User: The target is an HTH LysR-type domain-containing protein from an unclassified Acinetobacter: MDRNLQFLAPLNGINEKRLRYFYTVMMFGSMRKAADILNIEQSAMSRQIQLFESELKINLFKRKGRHIIPTEAAYLVLEYFKENKNRENELFDSLT

The starting binder is a nanobody: QVQLVESGGGLVQAGGSLRLSCAASGSISDRFTTGWYRQAPGKQRELVAAINIFGNTFYADSVKGRFTISRDNAKNTVYLQMNSLKPGDTAVYYCNLHDVTDDGEEDYWGQGTQVTVSS

Backbone model:
Amino acid sequence: MDRNLQFLAPLNGINEKRLRYFYTVMMFGSMRKAADILNIEQSAMSRQIQLFESELKINLFKRKGRHIIPTEAAYLVLEYFKENKNRENELFDSLT
Amino acid sequence: QVQLVESGGGLVQAGGSLRLSCAASGSISDRFTTGWYRQAPGKQRELVAAINIFGNTFYADSVKGRFTISRDNAKNTVYLQMNSLKPGDTAVYYCNLHDVTDDGEEDYWGQGTQVTVSS
């Protein structure tokens, strides 16, 4: 079997847990606040964001002074999340 | 130390509207993600809406399309416009400032304002 056909397995699926962690960081503008809200250690939050960046092969955040700021890629991922939530809500509305 | 004054709560009929205000004693635009939480009797406090330092807005699914958060940086005030109110929106609403700096201080909470929606 061609190795490219085996690539059709969901190896490039978006990790839902890391997407939710990313969304929470976007919401509050802070890894520390996002970790507090999700009741996890800040080091665990930072590690999960770094893993997400590695999986996507992009930078989601950069540091400017005392703040993290989202990259252009981060806003694309945020819009993807919001669009998927909207499609999911529309599906559930159609099922009722 | 930041002080918060909430206003705009009250009793309203289902389908009605209210506008909550939260006035802060200092600048909020560059330091705080700001938001509204609510707590109904016997339930946990839940996030209703937030606006971050970049101006992005976030809403709970239960209020999306009905509530609008906004911020007036000149007045250091955050608003929650609540339309199409339902009895299930009855709760104490709290304004909150989340410090987003790396060495941020404690979050600031308002005292809460009661919103009661009658059927």

Where do they meet?

Expert: The site spans the target's helical Tyr23 to Phe28, the loop at Gly29 and Ser30, basic Arg32 and Lys33, and the strand around His67. Nanobody numbering is sequential along the chain. All structures and outcomes here are computed predictions, untested by experiment.

User: What do F54S and D99H do in the first trial?

Expert: Predicted binding is reduced. In CDR2, Phe54 rests against target Ile69 and Pro70, while Asp99 in CDR3 only grazes target Arg32 and Lys33. Serine gives up that hydrophobic surface, but the variant has no reliable placement and either mutation could be responsible.

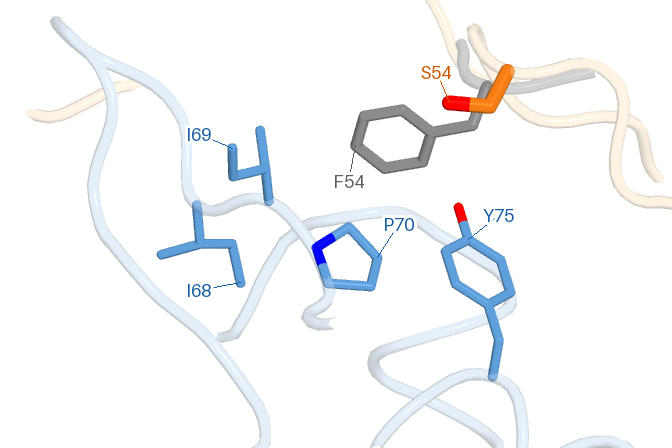
F54S near target Ile69 and Pro70, with the old side chain gray, the new orange and target residues blue. The close-ups each come from a single predicted structure, whose polar contacts are dashed; the discussion ignores those that don't recur across predictions.

User: What about D107L?

Expert: It scores below the baseline, with an uncertain pose. Asp107 in CDR3 forms a salt bridge with target Lys33, which leucine cannot make, so the charge probably helps here.

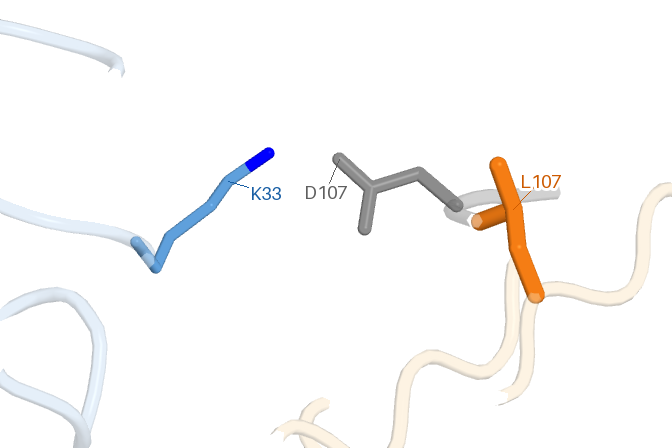
D107L beside target Lys33.

User: And F54N, V100I, G104S and E105Y?

Expert: They come out behind in the prediction. The Phe54 ring goes, and CDR3 changes at Val100, against target Ser30, and at Gly104 and Glu105, both at the edge of target Arg32. No dependable pose shows which matters.

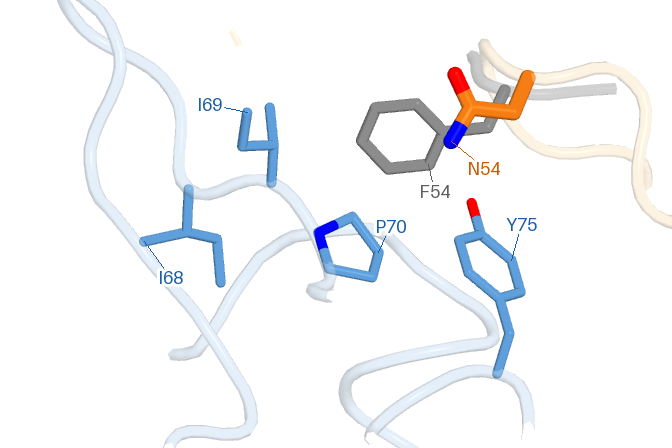
F54N near target Ile69 and Pro70.

User: How does T101Y fare?

Expert: Predicted binding is reduced. Thr101 in CDR3 brushes target Arg32, Arg66 and His67. Tyrosine may be too bulky there, though the variant's placement is unclear.

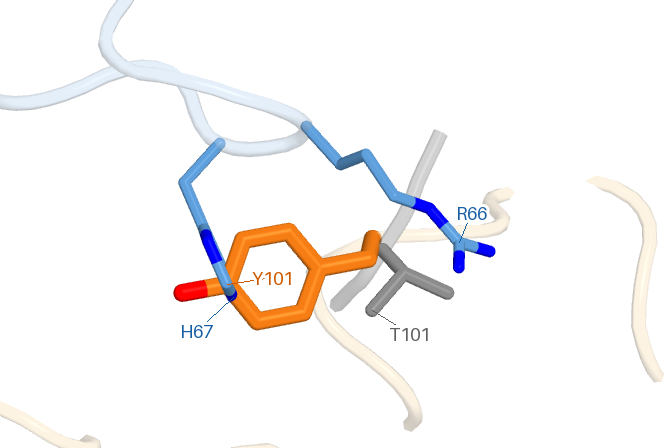
T101Y near target Arg66 and His67.

User: What happens with T57D?

Expert: Predicted binding is essentially unchanged, so the baseline stays. Thr57 in CDR2 hardly reaches target Lys82, whereas Asp57 hydrogen-bonds to it through its backbone. Framework Lys64 loses its bond to target Asn86, perhaps cancelling the gain.

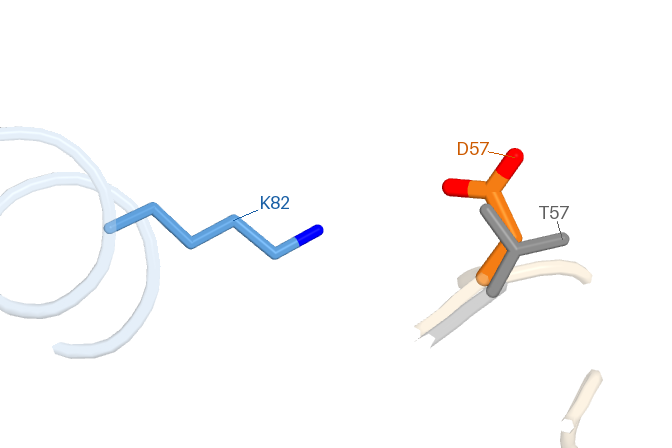
T57D beside target Lys82.

User: And A50Y, I53F, T101I and D102L?

Expert: This variant scores below the baseline and has no settled pose. Aromatic rings replace CDR2 residues that skim target Met27 and His67, and Asp102 in CDR3 gives up its salt bridge with target Arg63. Crowding or lost charge could contribute.

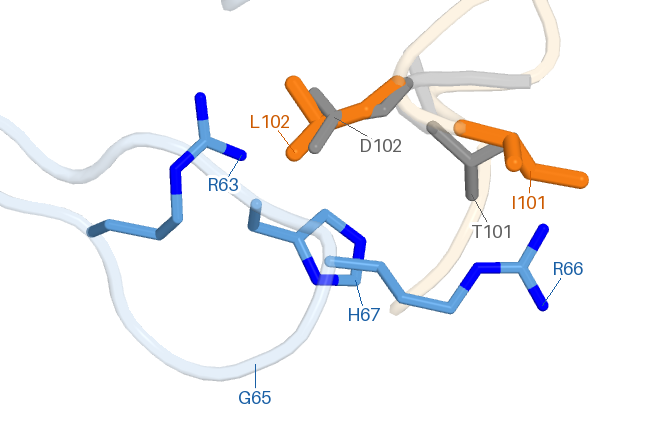
D102L and T101I near target Arg63, Arg66 and His67.

User: What of F54I, V100I, E105V and D107N?

Expert: Predicted binding is reduced. The set removes acids near target Arg32 and Lys33, including Asp107's salt bridge. That plausibly hurts, but the placement is doubtful and no mutation is isolated.

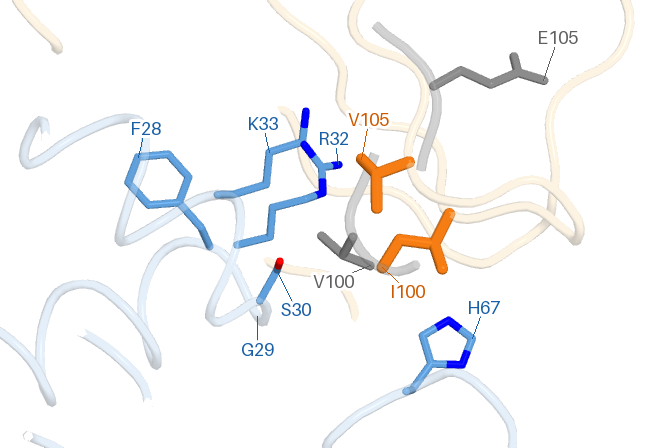
V100I and E105V near target Ser30, Arg32 and Lys33.

User: How about D102S with G104L?

Expert: They come out about level in the prediction and are not kept. Ser102 loses the bridge to target Arg63, and Leu104 makes no lasting contact. The binder shifts, bringing framework Tyr37 onto target Ile37 and Leu47 onto target Phe28, which may compensate.

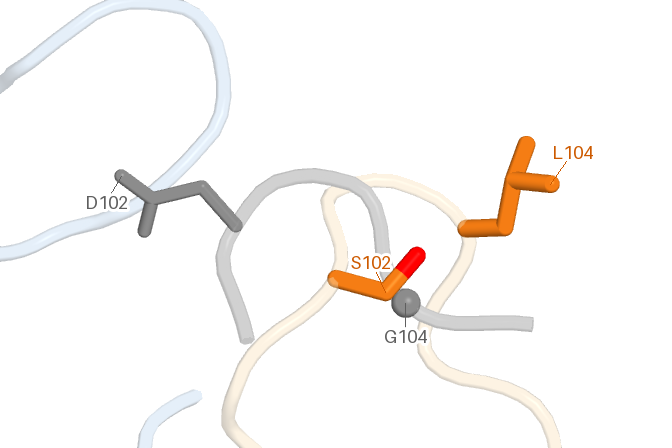
D102S and G104L, with no target residue close enough to draw.

User: What do N52S and F58W do?

Expert: Predicted binding is improved, and both CDR2 mutations enter the baseline. Asn52 hydrogen-bonds to the target's Met26 backbone, whereas Ser52 lies against target Met27 and Phe28. Phe58 covers target Tyr23, Met26 and Met27, while Trp58 meets target Phe28, as does Leu47. Burying that ring may outweigh the framework's lost polar links to target Lys85 and Asn86.

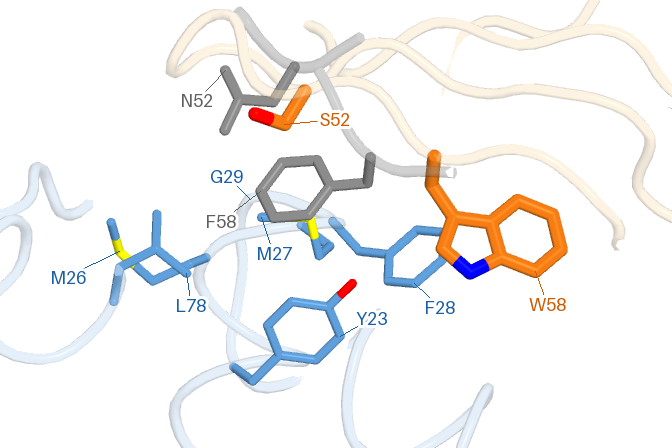
F58W and N52S near target Tyr23, Met27 and Phe28.

User: And H98F?

Expert: It comes out ahead in the prediction and is kept. His98 in CDR3 now touches target Lys33, and Phe98 reaches target Arg32 as well. A nonpolar ring probably suits the long aliphatic stems of these basic residues.

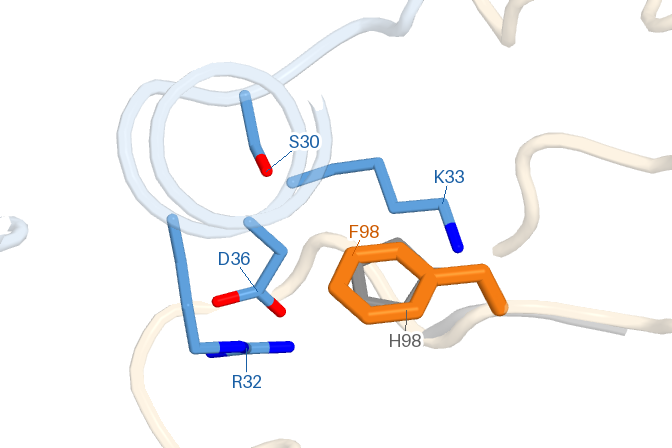
H98F beside target Arg32 and Lys33.

User: What about the reversion S52N?

Expert: It scores far below the baseline, with no trustworthy pose. In this baseline, Ser52 bonds to the target's Met26 backbone and nestles against target Phe28. Asparagine is accommodated in the starting design, so it may fit poorly alongside Trp58 or Phe98.

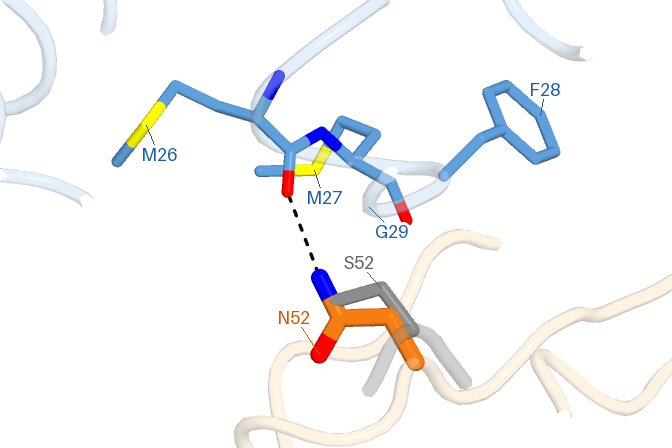
S52N near target Met26 and Phe28.

User: How do D99Q and V100I fare?

Expert: Predicted binding is sharply reduced. Asp99's backbone bonds to target Arg32, and Val100 sits against target Gly29 and Ser30. Lost charge or added bulk might disturb CDR3, but the pose is too uncertain to tell.

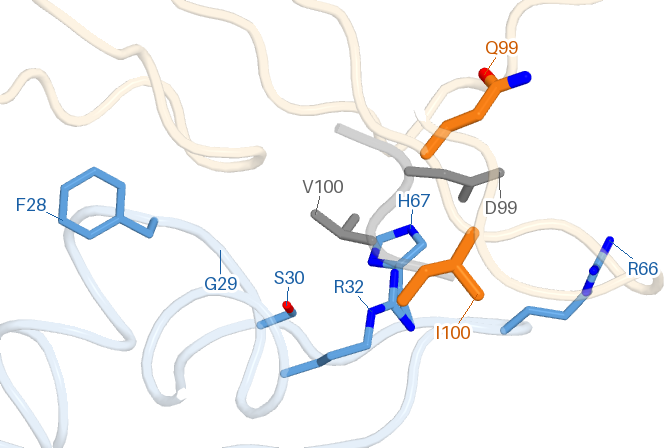
V100I and D99Q near target Gly29, Ser30 and Arg32.

User: And S52A, I53H, N96D and D102L?

Expert: They come out far behind in the prediction, without a clear placement. Ser52's hydroxyl and Asp102's bridge to target Arg63 disappear, and Ile53, against target Gly29 and His67, turns polar. Their effects cannot be separated.

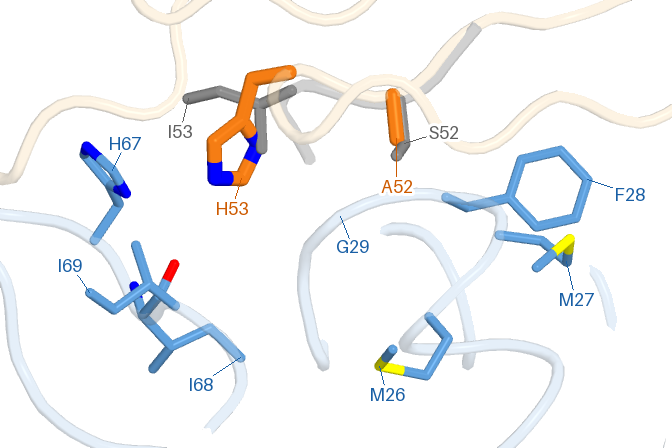
S52A and I53H near target Met26, Gly29 and His67.

User: What about D30Q, S52L, V100S and G104Y?

Expert: The variant scores far below the baseline, and its position is unresolved. Leucine adds bulk beside target Phe28, serine offers less surface to target Gly29, and tyrosine could restrict the glycine backbone that bonds to target Arg32. Any might contribute.

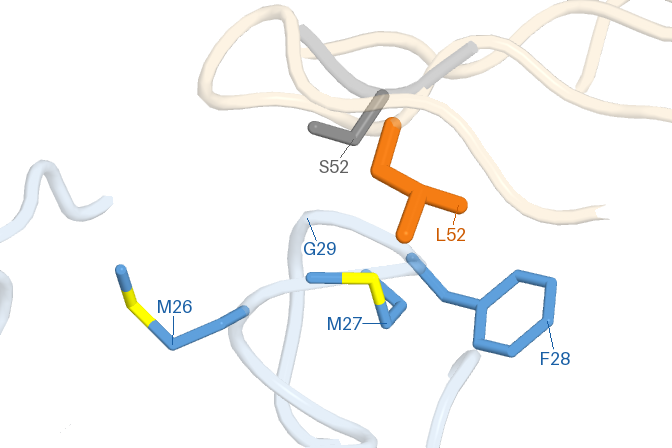
S52L near target Met26 and Phe28.

User: And T33F, I53F, N56L and F98L?

Expert: Predicted binding is greatly reduced. Thr33 in CDR1 and Asn56 in CDR2 hydrogen-bond to the target backbone at Phe28 and Met26, respectively. Their replacement side chains cannot, and the Phe98 ring goes too. Without a firm pose, the cause stays open.

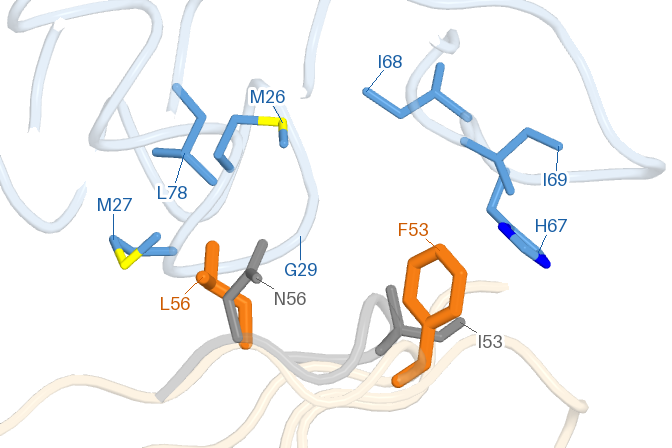
N56L and I53F near target Met26, Met27 and His67.

User: What happens with S52T, N96D, D102Y and D107S?

Expert: They come out well behind in the prediction, again with no convincing placement. Threonine adds a methyl beside target Phe28, and the acids facing target Arg63 and Lys33 go. Asp107 is only peripheral in this baseline, so its loss may matter less.

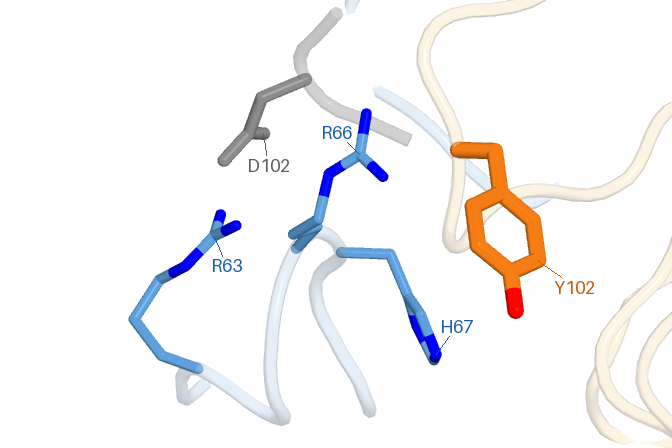
D102Y near target Arg63, Arg66 and His67.

User: How about S52N with W58L?

Expert: Predicted binding is improved, and both are carried forward. The binder shifts: Asn52 leans on target Met27, and Leu58 contacts target Tyr23 and Met27, leaving target Phe28. Leu47 moves onto target Ile37, and Asn56 bonds to target Lys82. Since S52N alone scores far lower, the smaller leucine probably permits a pose that accommodates asparagine.

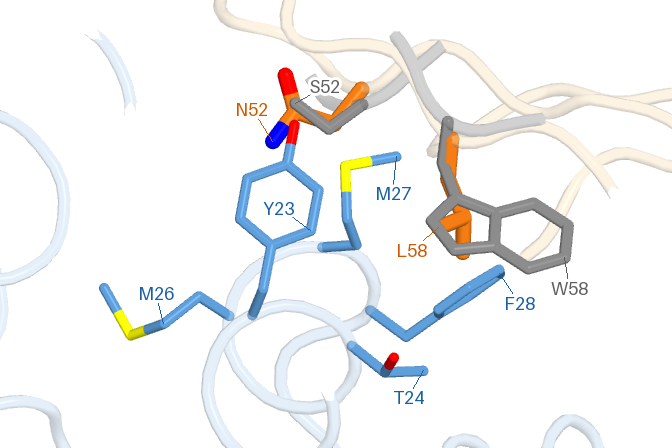
W58L and S52N near target Tyr23, Met27 and Phe28.

User: And E105W?

Expert: It scores far below the baseline, with no dependable pose. Glu105 now hydrogen-bonds to target Ser30 and forms a salt bridge with target Arg32. Bulky, uncharged tryptophan cannot supply that carboxylate chemistry, which likely explains the drop.

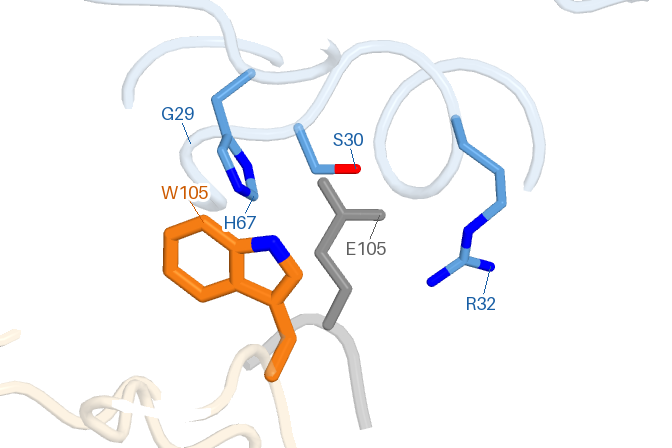
E105W near target Ser30 and Arg32.

User: What do D30S, F54H, N56D and V100I do?

Expert: They come out ahead in the prediction and become the baseline. Asp56 turns a hydrogen bond with target Lys82 into a salt bridge. Val100 only grazes target Phe28, whereas Ile100 settles against target Gly29 and His67, and Thr101's backbone gains a bond to that histidine. Binder positions 30 and 54 make no stable contact before or after. The new contacts suggest Asp56 and Ile100 help, but neither is isolated, and V100I also appears in lower-scoring sets.

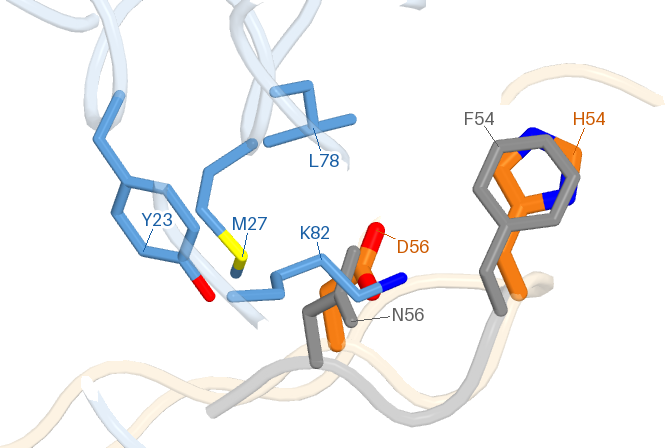
N56D and F54H with target Tyr23, Met27, Leu78 and Lys82.

User: Which design is best overall?

Expert: This one, carrying D30S, F54H, N56D, F58L, H98F and V100I: QVQLVESGGGLVQAGGSLRLSCAASGSISSRFTTGWYRQAPGKQRELVAAINIHGDTLYADSVKGRFTISRDNAKNTVYLQMNSLKPGDTAVYYCNLFDITDDGEEDYWGQGTQVTVSS

Its predicted binding is much improved over the start, although confidence in the modelled interface is only moderate.

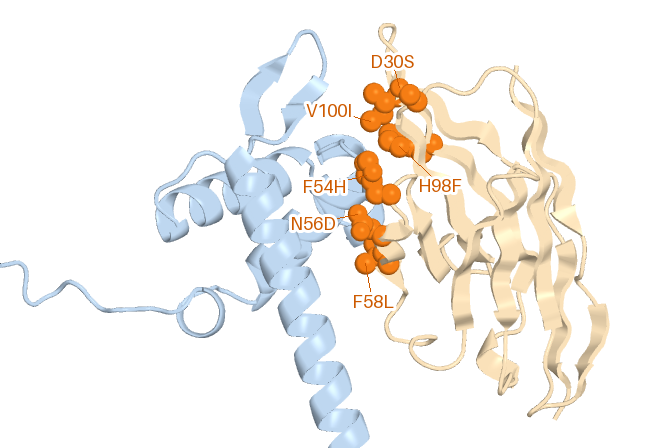
The final complex, with the target pale blue, the binder pale orange and side chains differing from the start as orange spheres.

User: What does this target want from a binder?

Expert: The predictions favor a covered hydrophobic patch with acids around it. Binder Thr33, Ala50, Asn52 and Leu58 cover target Tyr23, Met27 and Phe28, with Thr33 also bonding to the target backbone. Framework Tyr37 and Leu47 meet target Ile37. An aromatic ring suits binder position 98, against target Phe28 and Lys33, and a branched aliphatic chain fits position 100, by target Gly29 and His67.

Binder Asp56, Glu105 and Asp107 pair with target Lys82, Arg32 and Lys33, respectively, with single mutations supporting the latter two. The predictions disfavor hydrophobic replacements for those two acids and tyrosine at binder position 101. Binder positions 52 and 58 are best chosen together: serine with tryptophan and asparagine with leucine are both favored, while asparagine with tryptophan is a pairing to avoid.